Q: The target is methylated-DNA--[protein]-cysteine S-methyltransferase from Latilactobacillus.

Target sequence: MLTIFYGSFSHAGQSFIIAATPKGICFVGSPDGTISELTTFLPQTKLVANQAAIAPYSESLTAYLDGDQATWSLPIDIIGGTPFQRSVWTALQAVPYDQTTTYSALAAQVGHPTAIRAVASAIGRNPLLMIIPCHRVYRKDGQIGGYRGGLELKQTLHQLETQTK

Starting minibinder: QTMKDLKIKYLAAVGDVYALLVKDKSLLEKAREYLKSQGFTILFEDDSDDYFDDNEVYLEVKGPANAKEIVAQ

In silico complex, binder last:
């Protein structure tokens, strides 16, 4: 059974649960989410509360949310996901800060241009909000689409990333 | 019964894992039973309506050796 360290941090009045293995960050929760969100994403794991273990990651996420950091450079350890989900998450990691893509463009990029609903499902199952940038994915007609972190956060991140520092 | 009769649409495959869409949520239990009877193992279901259509259920399944022939129906 894999041991997962977890903790939380706050930013702008919202609380975020995050989790890490010894190899890297593996989960970033939705704003004001609960531990049940974590257990849904990481079933059959041993969860251990440890703020010190997650502190480097929460500090880097805080810097990103403050607009002081454009890229993620700390280790990532994706624990689950099907081969298709992982292909979508890998493609997302290539989407640059302050740029957007579409569900249809991602479907084509992963070799399955007609599988838009499969891509949308993979995006919704993103375990690492902000770090795997699913907030940069919009519908082809320019509509916002969904976001596990809520549409308010998705809009906030877009505004953050389009404001050059 | 076939994939078309149960409104199960094939979307993609990666190795022996198949991405499928049940286009009528009321048929979901019959679709599960059919897929299991054909030798598929259901790995993941997503009935979220946050993205597109609340009457659809997304599935990922591990397929048997003849899975390509089955999903082409």
């Amino acid at each position: 059974m894999l041991t997962i360290f977890y903790g939380s941090f706050s930013h702008a009045g919202q609380s975020f649960i995050i989790a890490a293995t010894p190899k890297g960050i593996c989960f970033v929760g939705s704003p004001d989410g609960t531990i049940s969100e974590l257990t849904t994403f990481l079933p059959q794991t041993k969860l251990v509360a440890n703020q010190a273990a997650i502190a480097p990651y929460s500090e880097s996420l805080t810097a990103y949310l403050d607009g002081d950091q454009a890229t993620w450079s700390l280790p990532i350890d994706i624990i689950g996901g099907t081969p298709f989900q992982r292909s979508v998450w890998t493609a997302l990691q290539a989407v640059p800060y302050d740029q957007t893509t579409t569900y249809s463009a991602l479907a084509a990029q992963v070799g399955h241009p007609t599988a838009i609903r499969a891509v949308a499902s993979a995006i919704g199952r993103n375990p690492l909000l902000m770090i795997i940038p699913c907030h940069r994915v919009y519908r082809k007609d320019g509509q916002i689409g969904g976001y596990r972190g809520g549409l308010e956060l998705k809009q906030t991140l877009h505004q953050l990333e389009t404001q050059t520092k | 019964q076939t994939m078309k009769d149960l409104k199960i649409k094939y979307l993609a495959a990666v190795g022996d894992v198949y991405a499928l869409l049940v286009k009528d949520k009321s048929l979901l239990e019959k679709a599960r039973e059919y897929l299991k009877s054909q030798g598929f193992t259901i790995l993941f279901e997503d009935d979220s309506d946050d993205y597109f259509d609340d009457n659809e259920v997304y599935l990922e399944v591990k397929g048997p050796a003849n899975a390509k022939e089955i999903v082409a129906q």

A: Every structure and binding outcome here is a computed prediction, not a measurement.

Q: What does tyrosine in place of the binder's Leu21, on strand 2, do?

A: Computed binding goes down, so the starting design remains the parent, the one carried forward. Leucine rests against target Arg117, whereas the variant cannot be placed reliably. The ring may be too bulky there.

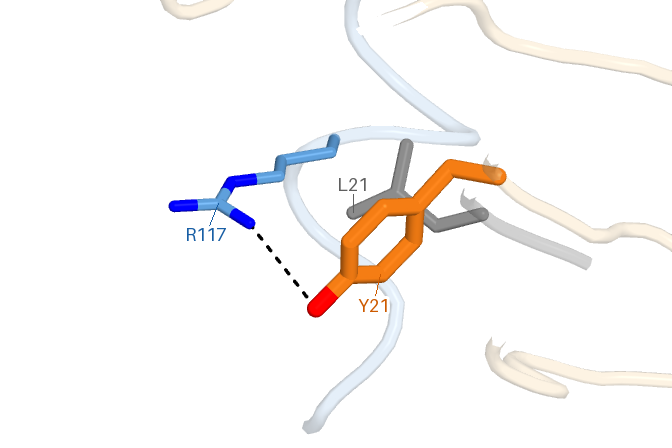
Tyrosine in place of Leu21, by target Arg117, with the old side chain gray, the new orange and the target blue. Only one of the repeated predictions is pictured each time, with dashes for its possible hydrogen bonds; the text goes by what most predictions agree on, which may be fewer bonds.

Q: What about methionine in place of Leu11, tyrosine in place of Ala12 and threonine in place of Ala13?

A: Computed binding goes down, and the parent stays. On its first strand, Leu11 meets target Ala115 and Ala118, Ala12 nestles against target Phe84 and His112, and Ala13 grazes that histidine. The variant's placement is uncertain. Tyrosine may crowd the interface, but its effect isn't isolated.

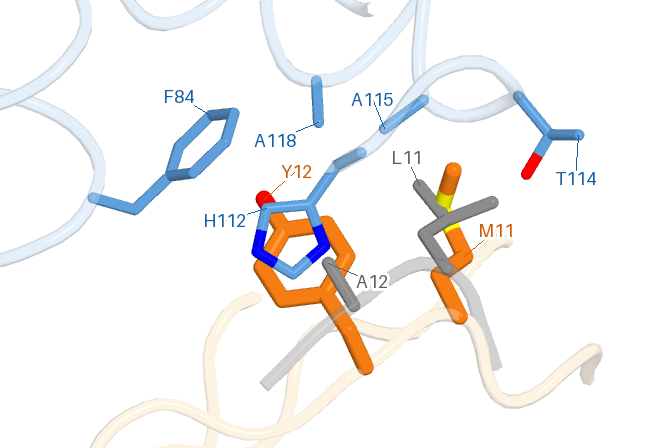
Tyrosine in place of Ala12 and methionine in place of Leu11, with target Phe84, His112, Thr114, Ala115 and Ala118.

Q: And methionine in place of Asp50, in a loop?

A: Computed binding goes up, making this the parent. Aspartate only brushes target Gly146, while methionine lies against it, although binder Phe52 loses contact with target Ile116. A flexible, uncharged side chain probably suits this target loop better.

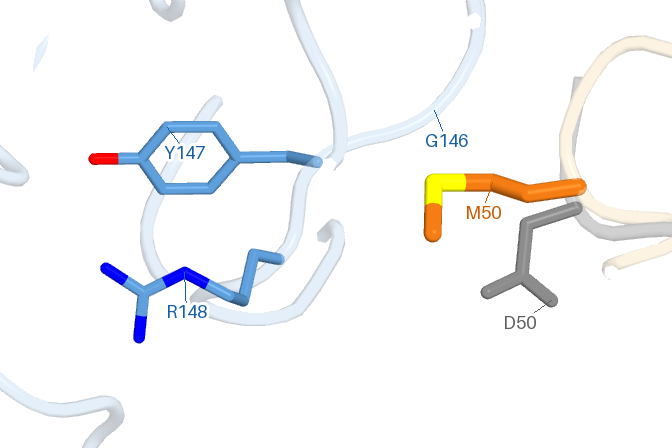
Methionine in place of Asp50, with target Gly146, Tyr147 and Arg148.

Q: How does serine in place of Ala12 fare?

A: Computed binding goes down sharply, so alanine stays. Its methyl group sits against target His112, and the variant has no dependable placement. Burying a hydroxyl there may be costly.

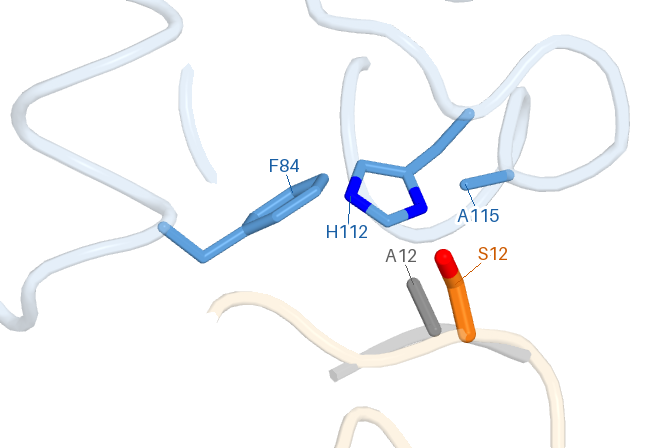
Serine in place of Ala12, with target Phe84, His112 and Ala115.

Q: What about asparagine in place of Leu11 and proline in place of Glu56?

A: The pair sends computed binding down and is dropped. In the parent, Leu11 skims target Ala115 and Ala118, and loop residue Glu56 forms a salt bridge with target Arg117. Proline cannot supply that charge, which may matter, but the variant's arrangement is unclear and either mutation could be responsible.

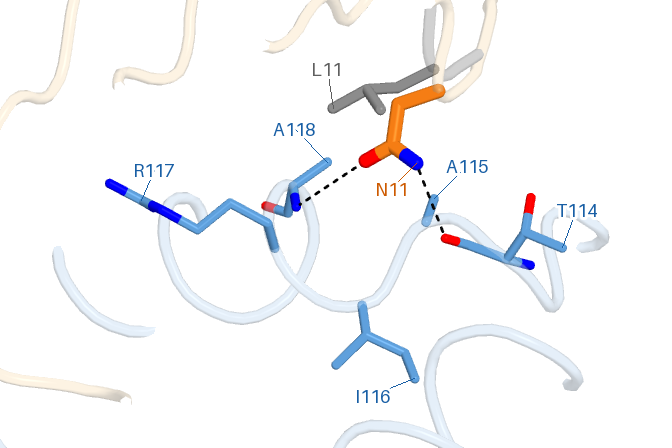
Asparagine in place of Leu11, with target Thr114 through Ala118.

Q: And lysine in place of Ala13, with phenylalanine in place of Asp53?

A: Computed binding holds about level, and neither is kept. Binder position 13 loses a backbone hydrogen bond to target His112, while the new loop phenylalanine leans on target Arg117, which aspartate hardly reached. Binder Val14 and Asp46 also gain packing against target His112 and Ser121, respectively. The gains and the loss may cancel.

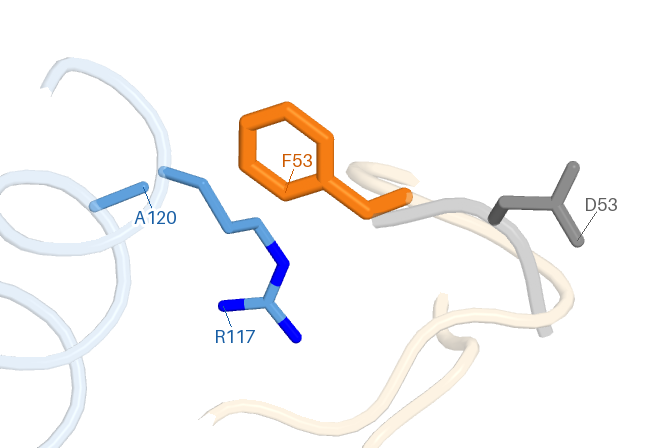
Phenylalanine in place of Asp53, with target Arg117 and Ala120.

Q: What does isoleucine in place of Val14, on strand 1, do?

A: It takes computed binding up and joins the parent. Both side chains contact target Pro83 and Phe84, and the extra carbon may cover this nonpolar patch better. The gain comes despite binder Ala13 losing its backbone hydrogen bond to target His112.

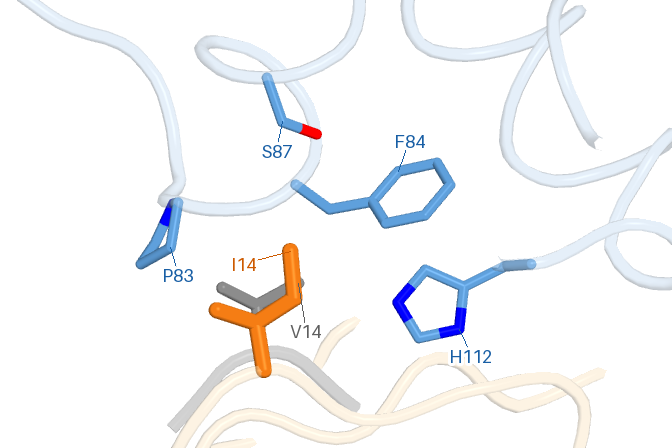
Isoleucine in place of Val14, with target Pro83, Phe84, Ser87 and His112.

Q: How about tryptophan in place of Ala13, valine in place of Leu21 and serine in place of Asp46?

A: Computed binding goes far down in this trial, and the parent stands. Its Ala13 grazes target His112, its Leu21 meets target Arg117, and its Asp46, on strand 3, hydrogen-bonds to target Ser121. Added bulk at 13 or shorter reach at 21 and 46 could hurt, but no trustworthy complex emerges to show which.

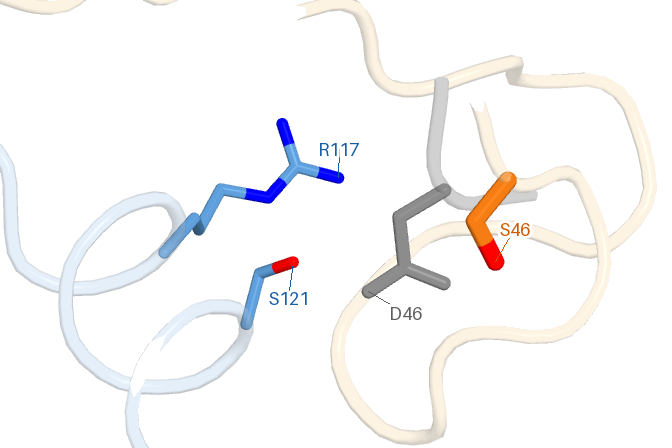
Serine in place of Asp46, with target Arg117 and Ser121.

Q: And valine in place of Phe44, with aspartate in place of Asn55?

A: Computed binding goes up, and both carry forward. On strand 3, phenylalanine lies against target Arg125, whereas valine lightly touches target Thr82, Gln85, Ser121 and Arg125. Binder Ile14 gains contact with target His112, and loop position 55 has no lasting contact either way. Removing the ring may let the sheet settle, though the mutations aren't separated.

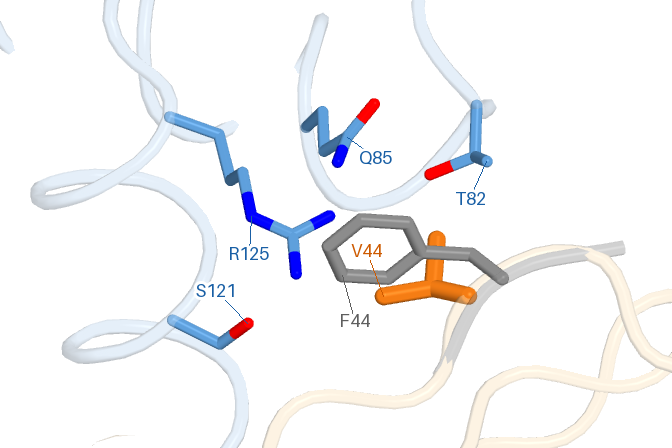
Valine in place of Phe44, with target Thr82, Gln85, Ser121 and Arg125.

Q: What happens with aspartate in place of Met50?

A: Computed binding goes down, so methionine remains. It packs against target Gly146 and Tyr147, while aspartate merely skims target Arg139 and Gly146. This reversal supports a preference for nonpolar packing here.

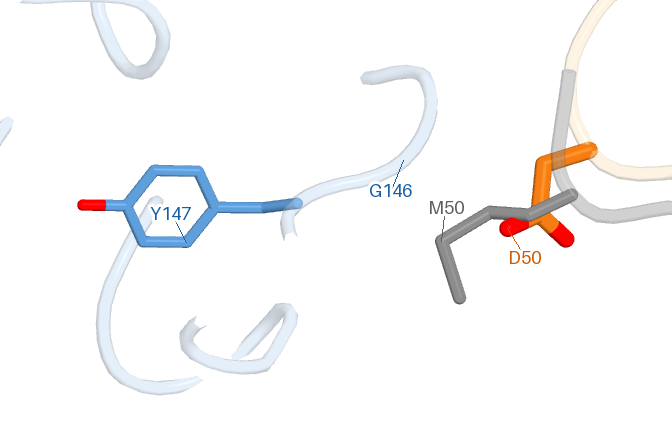
Aspartate in place of Met50, with target Gly146 and Tyr147.

Q: What about serine in place of Ala13, isoleucine in place of Leu21 and asparagine in place of Ser48?

A: Together they move computed binding up, giving a new parent. Isoleucine rests against target Arg117, which leucine by now only brushes. Binder position 13 still grazes target Phe84 and His112, and loop position 48 makes no consistent contact. Isoleucine's closer fit is a plausible but unisolated explanation.

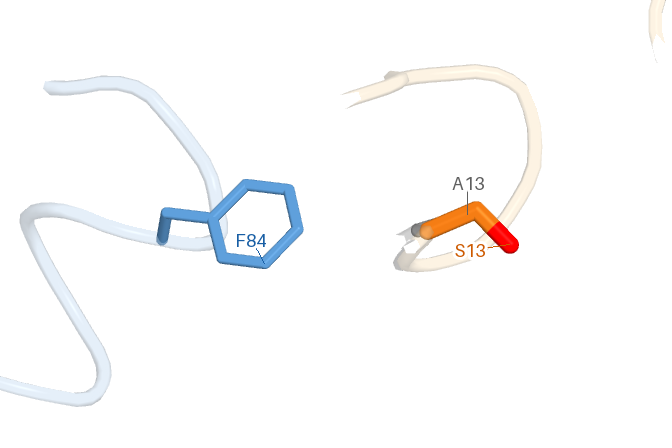
Serine in place of Ala13, with target Phe84.

Q: And tyrosine in place of Ile14, serine in place of Leu43 and isoleucine in place of Phe52?

A: Computed binding goes down steeply, and none is kept. In the parent, Ile14 covers target Pro83, Phe84 and His112, Leu43 on strand 3 meets target Thr82, and loop residue Phe52 meets target Arg117 and Ala120. The variant has no reliable placement, perhaps because several packing surfaces change at once.

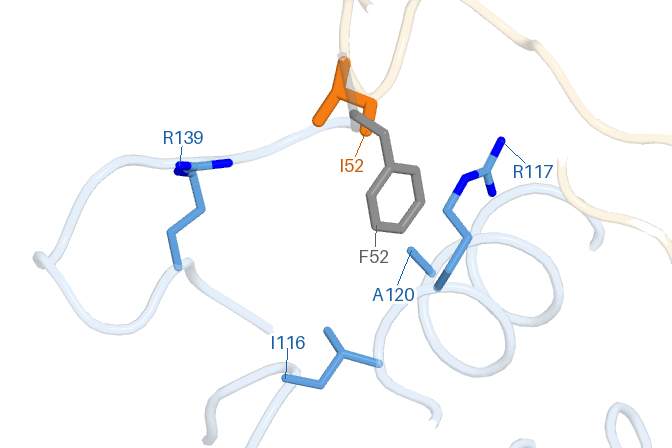
Isoleucine in place of Phe52, overlaid on the parent's pose, with target Ile116, Arg117, Ala120 and Arg139.

Q: How does glycine in place of Ala19, on strand 2, fare?

A: Computed binding goes far down, leaving the parent unchanged. Alanine's contact with target Phe84 disappears. Binder Ala12 and Val17 also lose that ring, and binder Ile14 loses target His112. New contacts, including a salt bridge from binder Asp53 to target Arg117, don't compensate. The methyl group seems to support a nonpolar cluster, and glycine may also loosen the strand.

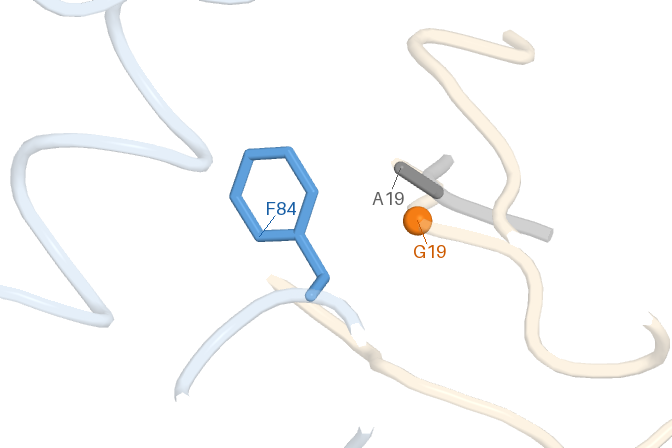
Glycine in place of Ala19, with target Phe84.

Q: What about glutamate in place of Asp16 and lysine in place of Leu27?

A: Computed binding goes up, and both enter the parent. Position 16 lies in a binder loop and 27 on helix 1. Neither steadily touches the target before or after, so contacts don't explain the gain.

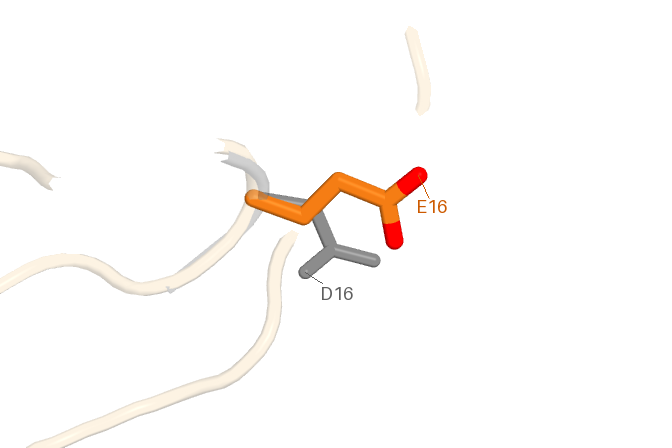
Glutamate in place of Asp16, with no target residue close enough to draw.

Q: And serine in place of Asp47?

A: Computed binding is essentially unchanged, and the parent stays. Neither side chain at this loop position holds a contact with the target, which fits that result.

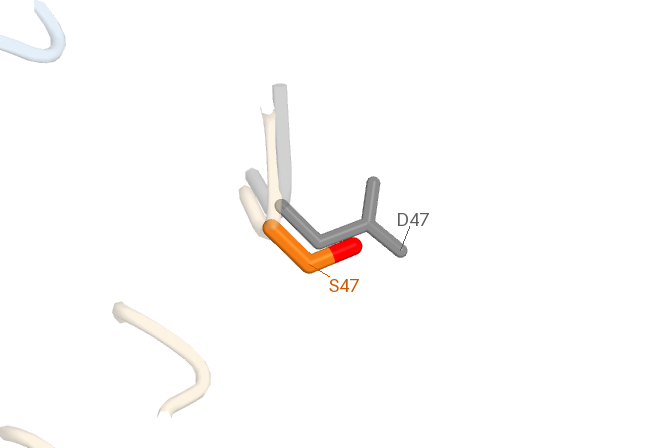
Serine in place of Asp47, with no target residue close enough to draw.

Q: What do proline in place of Tyr10 and isoleucine in place of Phe52 do?

A: They send computed binding sharply down and are discarded. Isoleucine loses phenylalanine's contacts with target Arg117 and Ser121. Position 10 has no steady contact either way, but binder Leu11 loses its backbone hydrogen bond to target Thr114, and binder Ala12 and Val17 leave target Phe84. Proline may distort strand 1, the missing ring at 52 may matter, or both.

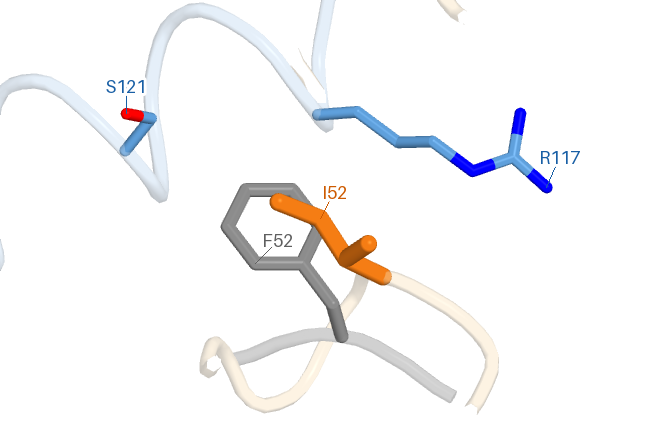
Isoleucine in place of Phe52, with target Arg117 and Ser121.

Q: Which design comes out best?

A: The parent that gains Glu16 and Lys27, with computed binding far above the start and a confidently predicted interface.

Its sequence: QTMKDLKIKYLASIGEVYALIVKDKSKLEKAREYLKSQGFTILVEDDNDMYFDDDEVYLEVKGPANAKEIVAQ

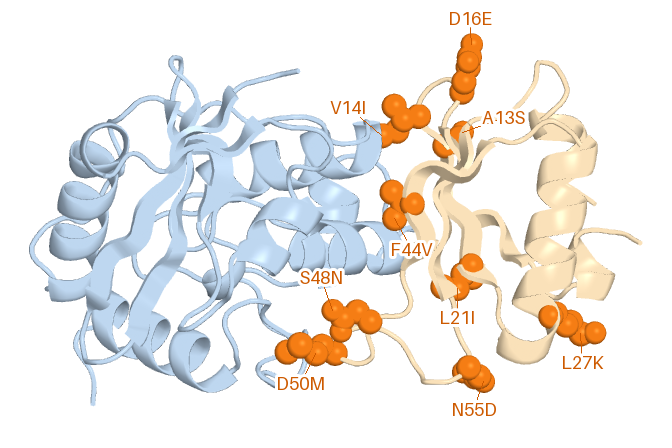
The final complex, target pale blue and binder pale orange, with side chains differing from the start as orange spheres.

Q: What does this target want from a binder?

A: The predictions favor a compact nonpolar surface around target Pro83, Phe84 and His112: alanine at binder positions 12 and 19 and isoleucine at 14, alongside Val17. At target Gly146 and Tyr147 they prefer binder Met50 to aspartate, with neighboring Tyr51 hydrogen-bonding to the target backbone.

In the best model, binder Ile21, Phe52 and Tyr58 pack around target Arg117, while binder Glu56 pairs with its charge. Binder Asp46 engages target Ser121 and Arg125, and binder Leu43 and Glu60 meet target Thr82, though their individual contributions are unknown.

The predictions disfavor binder serine at 12, glycine at 19 and tyrosine at 21. Proline at 10 or 56 and losing the ring at 52 also look risky, on evidence from combined mutations only.